Binding the edge strand of 4-oxalocrotonate tautomerase

A proline at the start of the chain, the catalytic residue of the mature enzyme, distinguishes this site on 4-oxalocrotonate tautomerase from Pseudomonadota. An 87-residue minibinder is modelled against it. All structures here are computed, and every verdict on binding is drawn from those models rather than from measurement.

Target sequence: MPIIRLEMLTGRTHEQKSELAEVLTRETARIAKCALSDVQLVITEVDRSMWSVGGTLAEPNPIRSTAR

Starting binder: STLNLRLIALEIVEDGDDIVARAPFIDLDDGDPIILEITDPKKDKGDVAAIFYAALAALSSDQEVTVSAERDGDTIYLDFTPRPKKD

In silico complex, binder last:
């Protein structure tokens, strides 16, 4: 049974996310030749402050207890 | 539909009895990334994830793309853009 994982930044509407889930599930089931109910899909939304490209995540301003 | 995504790259690997495909997309409306991962436990039909990405790339693009697949050992490479011509 295929498992689909989506990682995206926060901000999309529920309707937008529902369309993604519908299209991906439908196309996956079609290509894999399985029932729609065989496909699982999970959405993980990430706040922009938790998304880094080669950098260190930002820390809270008042407390600098962490060295890297 | 309101989907307007562009597939940037695709990596397909075998992980034990699973085929795992991972692809970053760019949302053409806002430039934000979406990362798609599909795991399919049917190793003998490992090309299903590659075929799915080819179909999704065609659906997500403003333009048609030619997609071809080539196996090299345990890795399947997908070319989802026009290939450069050799001169």
């Amino acid at each position: 049974m295929p498992i689909i994982r989506l990682e995206m930044l926060t901000g999309r509407t529920h309707e937008q996310k529902s369309e993604l889930a519908e299209v991906l599930t439908r196309e996956t089931a079609r290509i894999a030749k399985c029932a729609l109910s065989d496909v699982q899909l999970v959405i993980t939304e990430v706040d922009r402050s938790m998304w880094s490209v080669g950098g260190t995540l930002a820390e809270p301003n008042p407390i600098r207890s962490t060295a890297r | 539909s309101t989907l307007n995504l562009r597939l940037i790259a695709l990596e397909i690997v075998e992980d034990g009895d699973d085929i795992v495909a991972r692809a970053p997309f760019i949302d053409l409306d806002d430039g934000d990334p979406i990362i798609l991962e599909i795991t399919d436990p049917k190793k003998d039909k490992g090309d299903v994830a590659a075929i799915f990405y080819a179909a999704l790339a065609a659906l997500s693009s403003d333009q048609e793309v030619t997609v071809s697949a080539e196996r090299d050992g345990d890795t399947i490479y997908l070319d989802f853009t026009p290939r450069p011509k050799k001169d």

Initially, the binder's fourth strand pairs with the target strand running from Ile3 to Leu9, while its helix lies near target Ile31. Each candidate makes replacements in the binder and is compared with the best design so far.

1. What follows from changing alanine 55 to asparagine and leucine 59 to isoleucine? Prediction: The modelled interaction gets stronger. Ala55 has no consistent partner, whereas Asn55 rests against target Leu24 and hydrogen-bonds to Thr28. Leu59 only grazes target Val23, but Ile59 meets Leu20 and Leu24. Together they probably seat the two helices more snugly. Both are carried forward.

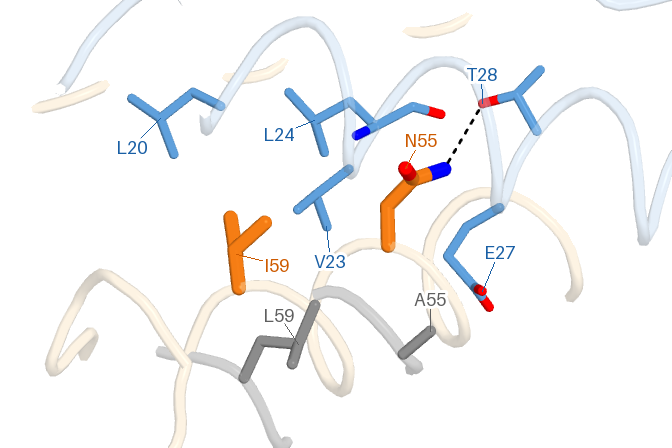
Alanine 55 to asparagine and leucine 59 to isoleucine near target Leu20, Leu24 and Thr28, with old side chains gray, new ones orange and target residues blue. In every panel, a dashed line is a polar contact in that particular model; some don't hold up in repeat predictions, and the text doesn't count them.

2. How does the binder fare with lysine 43 to phenylalanine and alanine 58 to proline? Prediction: It comes out far behind, with no reliable bound arrangement. Previously, Lys43 touches target Ala32 and Ala58 touches Glu27. Proline may disrupt the binder helix, though its effect is not isolated.

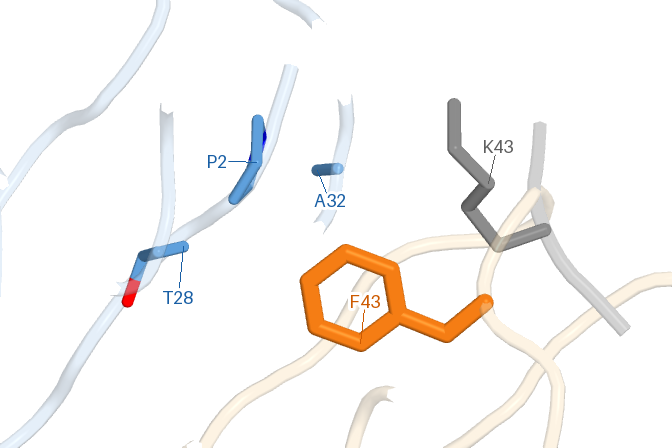
Lysine 43 to phenylalanine near target Pro2, Thr28 and Ala32.

3. What about asparagine 4 to proline, isoleucine 38 to valine and aspartate 40 to leucine? Prediction: The set is computed to be highly unfavorable. Position 4 has no regular partner either way, and position 40 keeps its contact with target Pro2. The shorter Val38 merely brushes target Ile3 and Ile4, where Ile38 sits firmly against Ile4. That loosening may explain part of the drop.

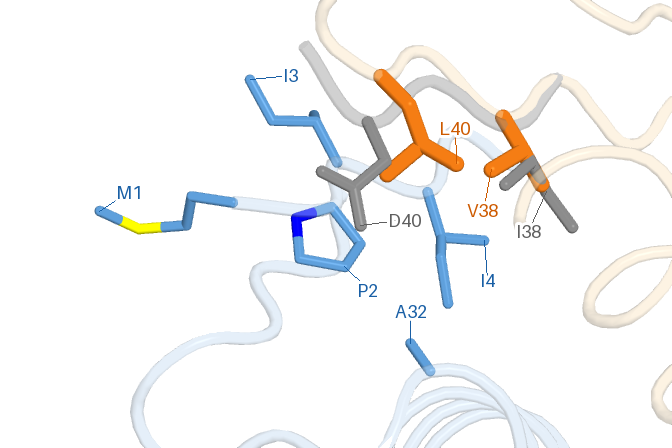
Isoleucine 38 to valine and aspartate 40 to leucine near target Pro2, Ile3 and Ile4.

4. What is the effect of arginine 22 to lysine and aspartate 27 to lysine? Prediction: The pair is expected to reduce affinity sharply. Two salt bridges disappear, from binder Arg22 to target Glu7 and from binder Asp27 to target Arg12. Lys22 keeps the charge but presumably lacks arginine's reach, while Lys27 carries the same charge as its former partner.

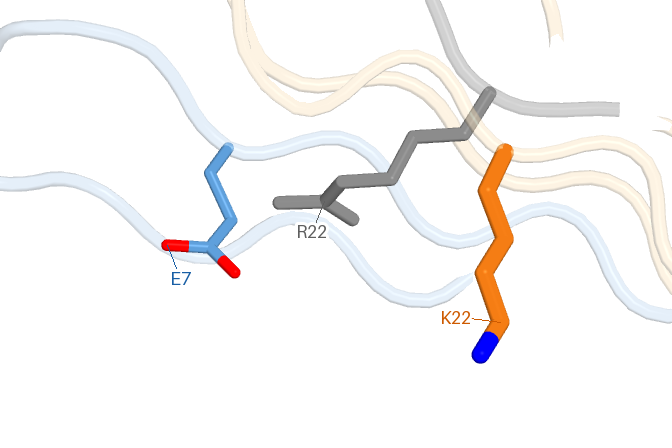
Arginine 22 to lysine beside target Glu7.

5. Where do aspartate 27 to arginine and proline 33 to methionine leave the design? Prediction: The modelled interaction gets much weaker, and the binder cannot be placed with confidence. Arginine cannot reproduce the bridge to target Arg12, and methionine replaces a rigid ring that fits against target Leu9 and Trp51. Either could be responsible.

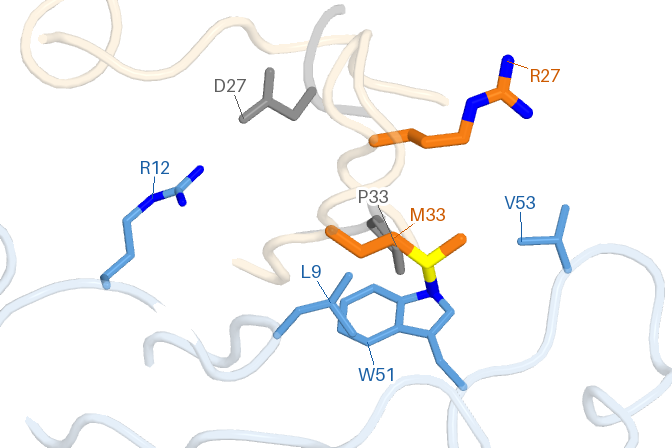
Aspartate 27 to arginine and proline 33 to methionine near target Leu9, Arg12 and Trp51.

6. What happens with isoleucine 34 to lysine, glutamate 37 to lysine and alanine 58 to methionine? Prediction: This candidate falls far behind. Lys34 makes more contact than Ile34 but brings charge among the target's nonpolar Leu6, Met8 and Leu20. Lys37 keeps the backbone bond to target Arg5, yet trades a like-charge neighbor in Glu7 for one in Arg5. Met58 loses target Glu27. The binder shifts, losing three salt bridges and gaining one, so misplaced charge is a plausible cause.

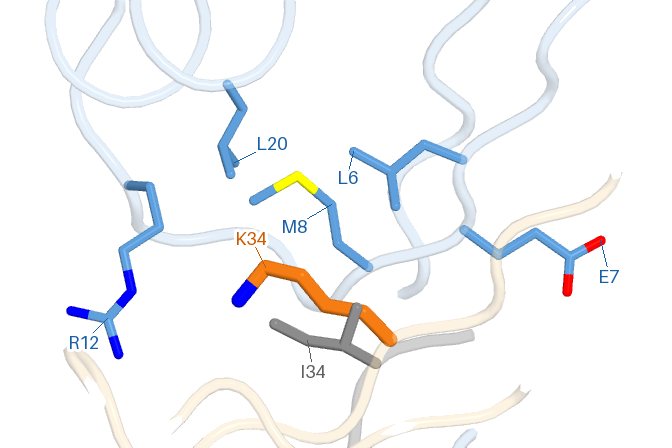
Isoleucine 34 to lysine among target Leu6, Met8 and Leu20.

7. How do proline 33 to leucine and aspartate 40 to threonine compare? Prediction: They are computed to be very unfavorable, yielding no dependable complex. The original residues touch target Leu9 and Trp51, and target Pro2, respectively. As with methionine, a nonpolar substitute for Pro33 may lack the necessary shape, although neither candidate changes it alone.

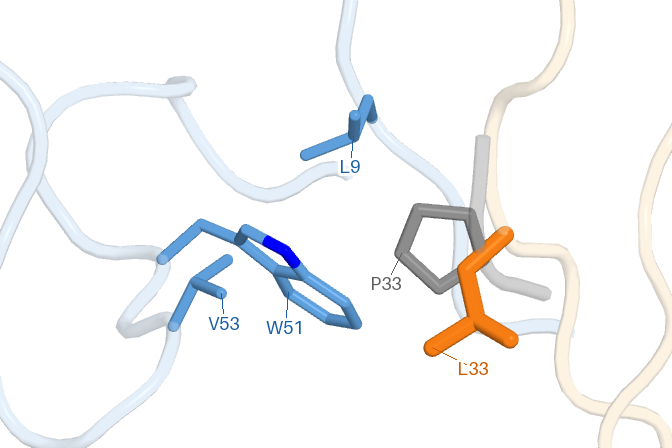
Proline 33 to leucine near target Leu9, Trp51 and Val53.

8. What comes of glutamate 37 to glutamine and threonine 39 to asparagine? Prediction: The modelled interaction gets weaker. Backbone bonds to target Arg5 and Ile3 survive, but binder Asp40 loses touch with target Pro2. Gln37 removes a charge that could attract Arg5 as well as repel Glu7, and asparagine suits strands less than threonine does. Both might contribute.

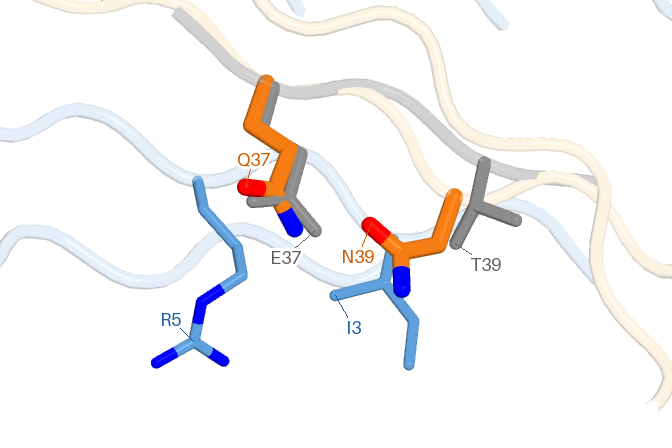
Glutamate 37 to glutamine and threonine 39 to asparagine beside target Ile3 and Arg5.

9. What results from aspartate 27 to glutamine, aspartate 47 to methionine and asparagine 55 to valine? Prediction: Affinity is expected to fall steeply, and no trustworthy placement emerges. Asp47 has no lasting target contact to lose. However, Gln27 cannot form a salt bridge with target Arg12, and Val55 cannot supply the side-chain hydrogen bond to target Thr28, making these the likelier causes.

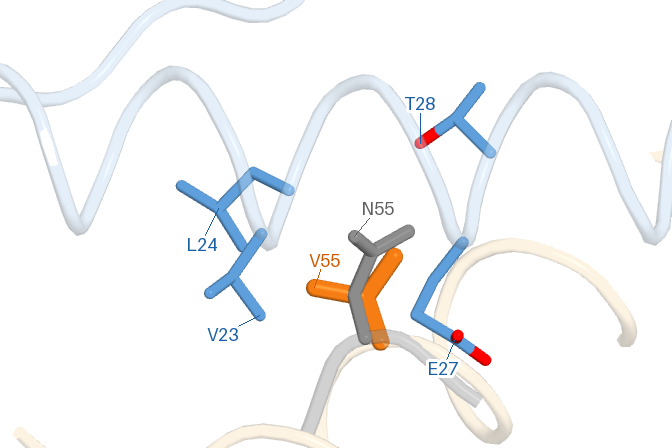
Asparagine 55 to valine near target Leu24 and Thr28.

10. How does the model respond to threonine 2 to isoleucine and isoleucine 34 to leucine? Prediction: The pair is expected to enhance affinity. Thr2 only skims target Glu19, while Ile2 lies against Glu19, Leu20 and Val23. Leu34 turns glancing contacts into firm ones with target Leu6 and Met8, and binder Ile59 gains target Val23. Better nonpolar fit is the likely reason. Both are kept.

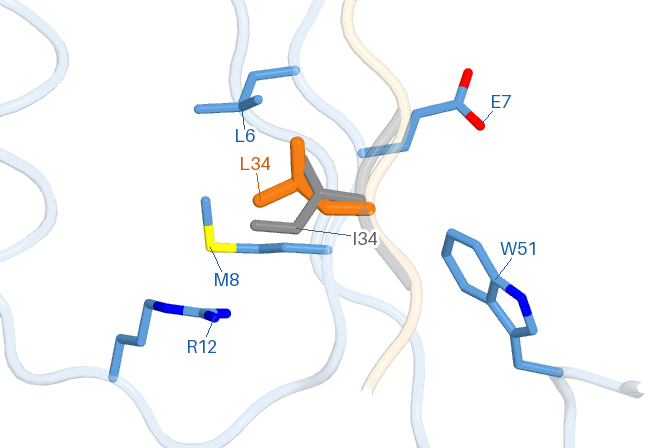
Isoleucine 34 to leucine near target Leu6 and Met8.

11. What do threonine 39 to alanine and isoleucine 76 to lysine produce? Prediction: The candidate comes out behind. Ala39 retains the backbone bond to target Ile3. Position 76 leaves target Ile31 to bridge with Glu19 and touch Val23, and as the binder shifts, its Ile51 loses target Thr28 and Ala32. The new salt bridge apparently fails to repay the disturbed fit.

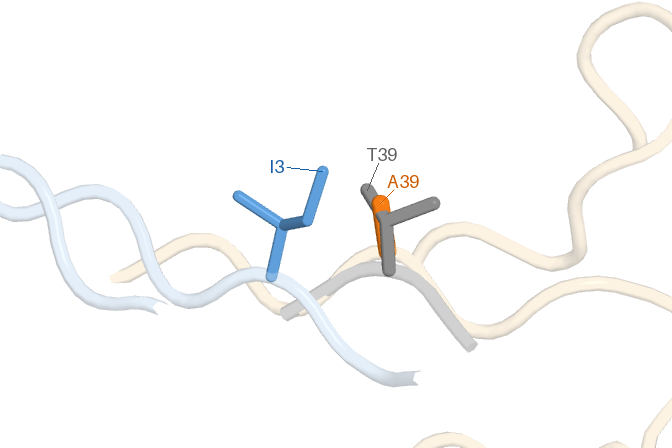
Threonine 39 to alanine beside target Ile3.

12. What is the outcome of proline 41 to aspartate, valine 48 to isoleucine and isoleucine 51 to valine? Prediction: The combination is computed to be favorable. Pro41 scarcely reaches target Met1, whereas Asp41 hydrogen-bonds to its backbone. Position 48 remains without a regular partner, and Val51 preserves contact with target Thr28, Ile31 and Ala32. The new bond may help, but it is not tested alone. All three are retained.

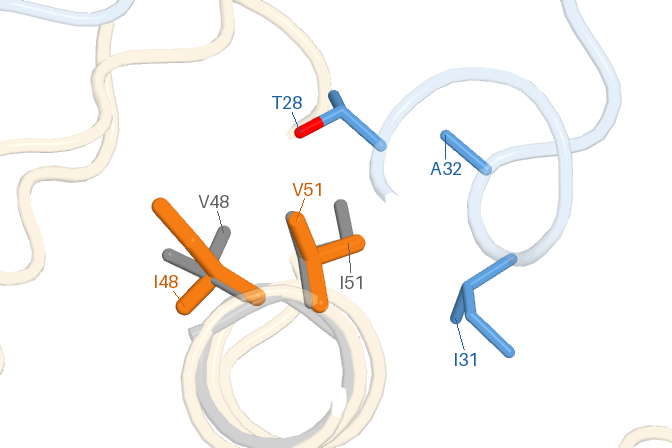
Valine 48 to isoleucine and isoleucine 51 to valine near target Thr28, Ile31 and Ala32.

13. What about alanine 50 to aspartate and proline 82 to glutamine? Prediction: They are expected to reduce affinity. Position 50 just grazes target Ile31 before and after, and position 82 has no stable partner. The contacts do not explain the decline.

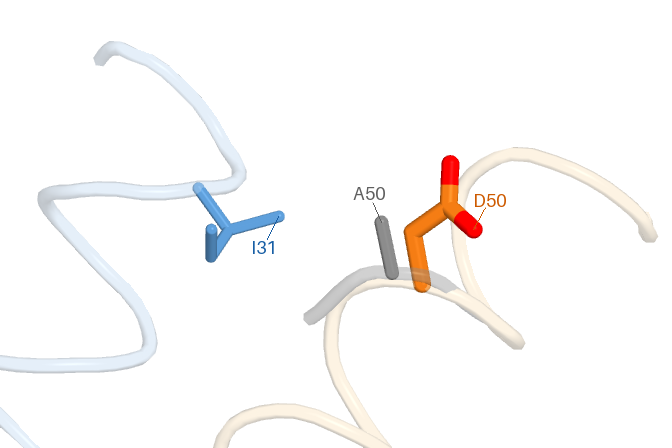
Alanine 50 to aspartate beside target Ile31.

14. How do leucine 3 to phenylalanine and alanine 58 to glycine perform? Prediction: The modelled interaction gets far weaker. Phe3 loses leucine's contact with target Leu20, and Gly58 loses alanine's with target Glu27. The binder moves, breaking its Asp41 hydrogen bond. The ring may fit poorly, and glycine may loosen the helix.

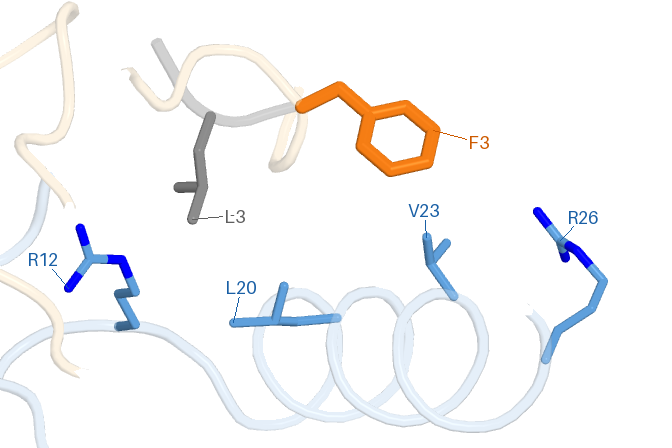
Leucine 3 to phenylalanine near target Leu20 and Val23.

15. What follows from isoleucine 35 to proline and leucine 36 to proline? Prediction: The design drops far behind and has no convincing docked position. Ile35 forms a backbone bond with target Glu7, and Leu36 lies against target Leu6. Proline lacks an amide hydrogen and distorts strands, so the pairing probably breaks.

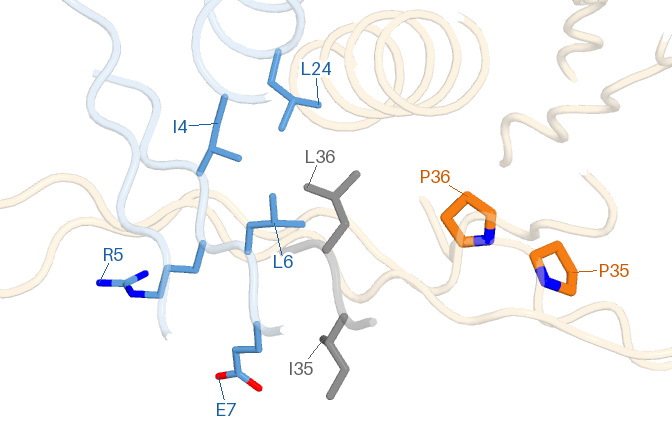
Isoleucine 35 to proline and leucine 36 to proline, overlaid on the earlier complex beside target Arg5, Leu6 and Glu7.

16. What happens with alanine 57 to glycine and glutamate 70 to threonine? Prediction: The change is computed to be strongly unfavorable. Neither position consistently touches the target, yet the binder shifts and its helix loses contacts with target Thr28, Ile31 and Ala32. An indirect effect, perhaps helix flexibility from glycine, is possible.

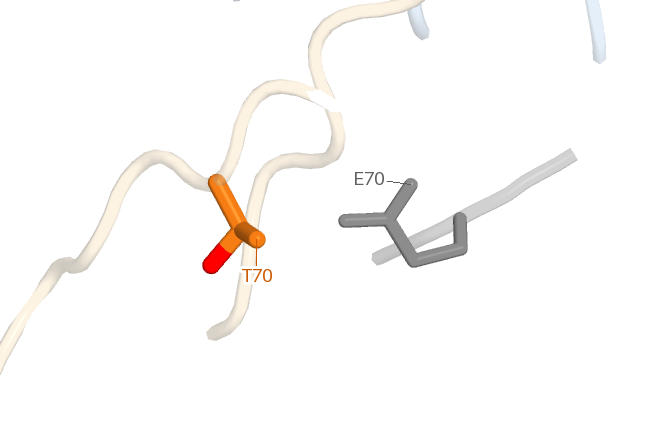
Glutamate 70 to threonine, with no target residue close enough to draw.

17. How do isoleucine 38 to valine and glutamine 63 to tyrosine fare? Prediction: This candidate comes out behind. Position 63 has no persistent partner, while Val38 gives up target Ile4 and only brushes Ile3. Both candidates containing Val38 lose ground, suggesting that isoleucine's extra carbon matters.

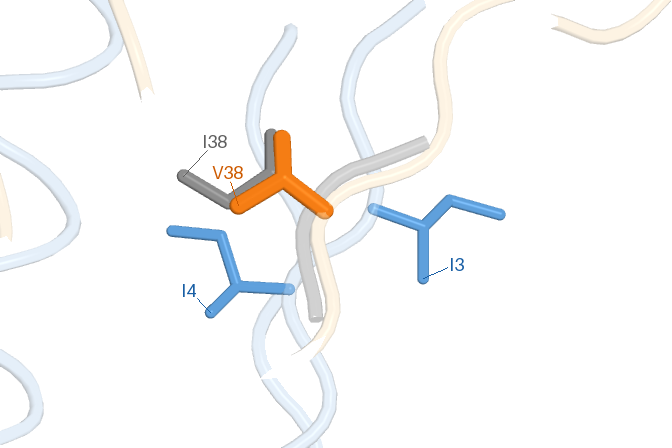
Isoleucine 38 to valine beside target Ile3 and Ile4.

The best design overall is candidate 12, which includes the replacements from candidates 1 and 10. It is predicted to bind far better than the starting design, with a confidently modelled interface.

Final binder: SILNLRLIALEIVEDGDDIVARAPFIDLDDGDPLILEITDDKKDKGDIAAVFYANLAAISSDQEVTVSAERDGDTIYLDFTPRPKKD

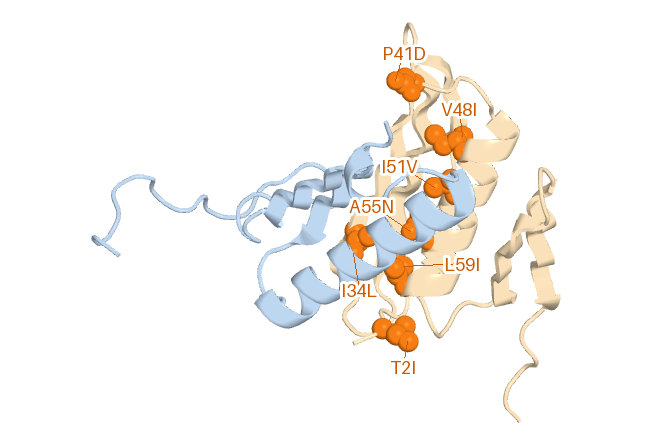
The final complex, with the target pale blue, the binder pale orange and side chains that differ from the start as orange spheres.

The predictions favor an unbroken binder strand whose positions 35, 37 and 39 form backbone bonds with target Glu7, Arg5 and Ile3. Nonpolar side chains support it: binder Pro33 against target Leu9 and Trp51, Leu34 and Leu36 against target Leu6, and Ile38 against target Ile4. Around them, binder Arg22, Asp27, Asp32 and Glu37 complement target Glu7, Arg12, Arg48 and Arg5, respectively, and binder Asp41 bonds to the target's Met1 backbone.

Along the target helix, the models prefer aliphatic residues at binder positions 3, 51, 59 and 76, alanine at 58, and asparagine at 55 to reach target Thr28. They disfavor candidates that put proline in the middle of the paired strand, add proline or glycine to the helix, replace Asp27 or Pro33, shorten Ile38, or move charge into nonpolar contacts. Because replacements always come in groups, each individual preference remains an inference.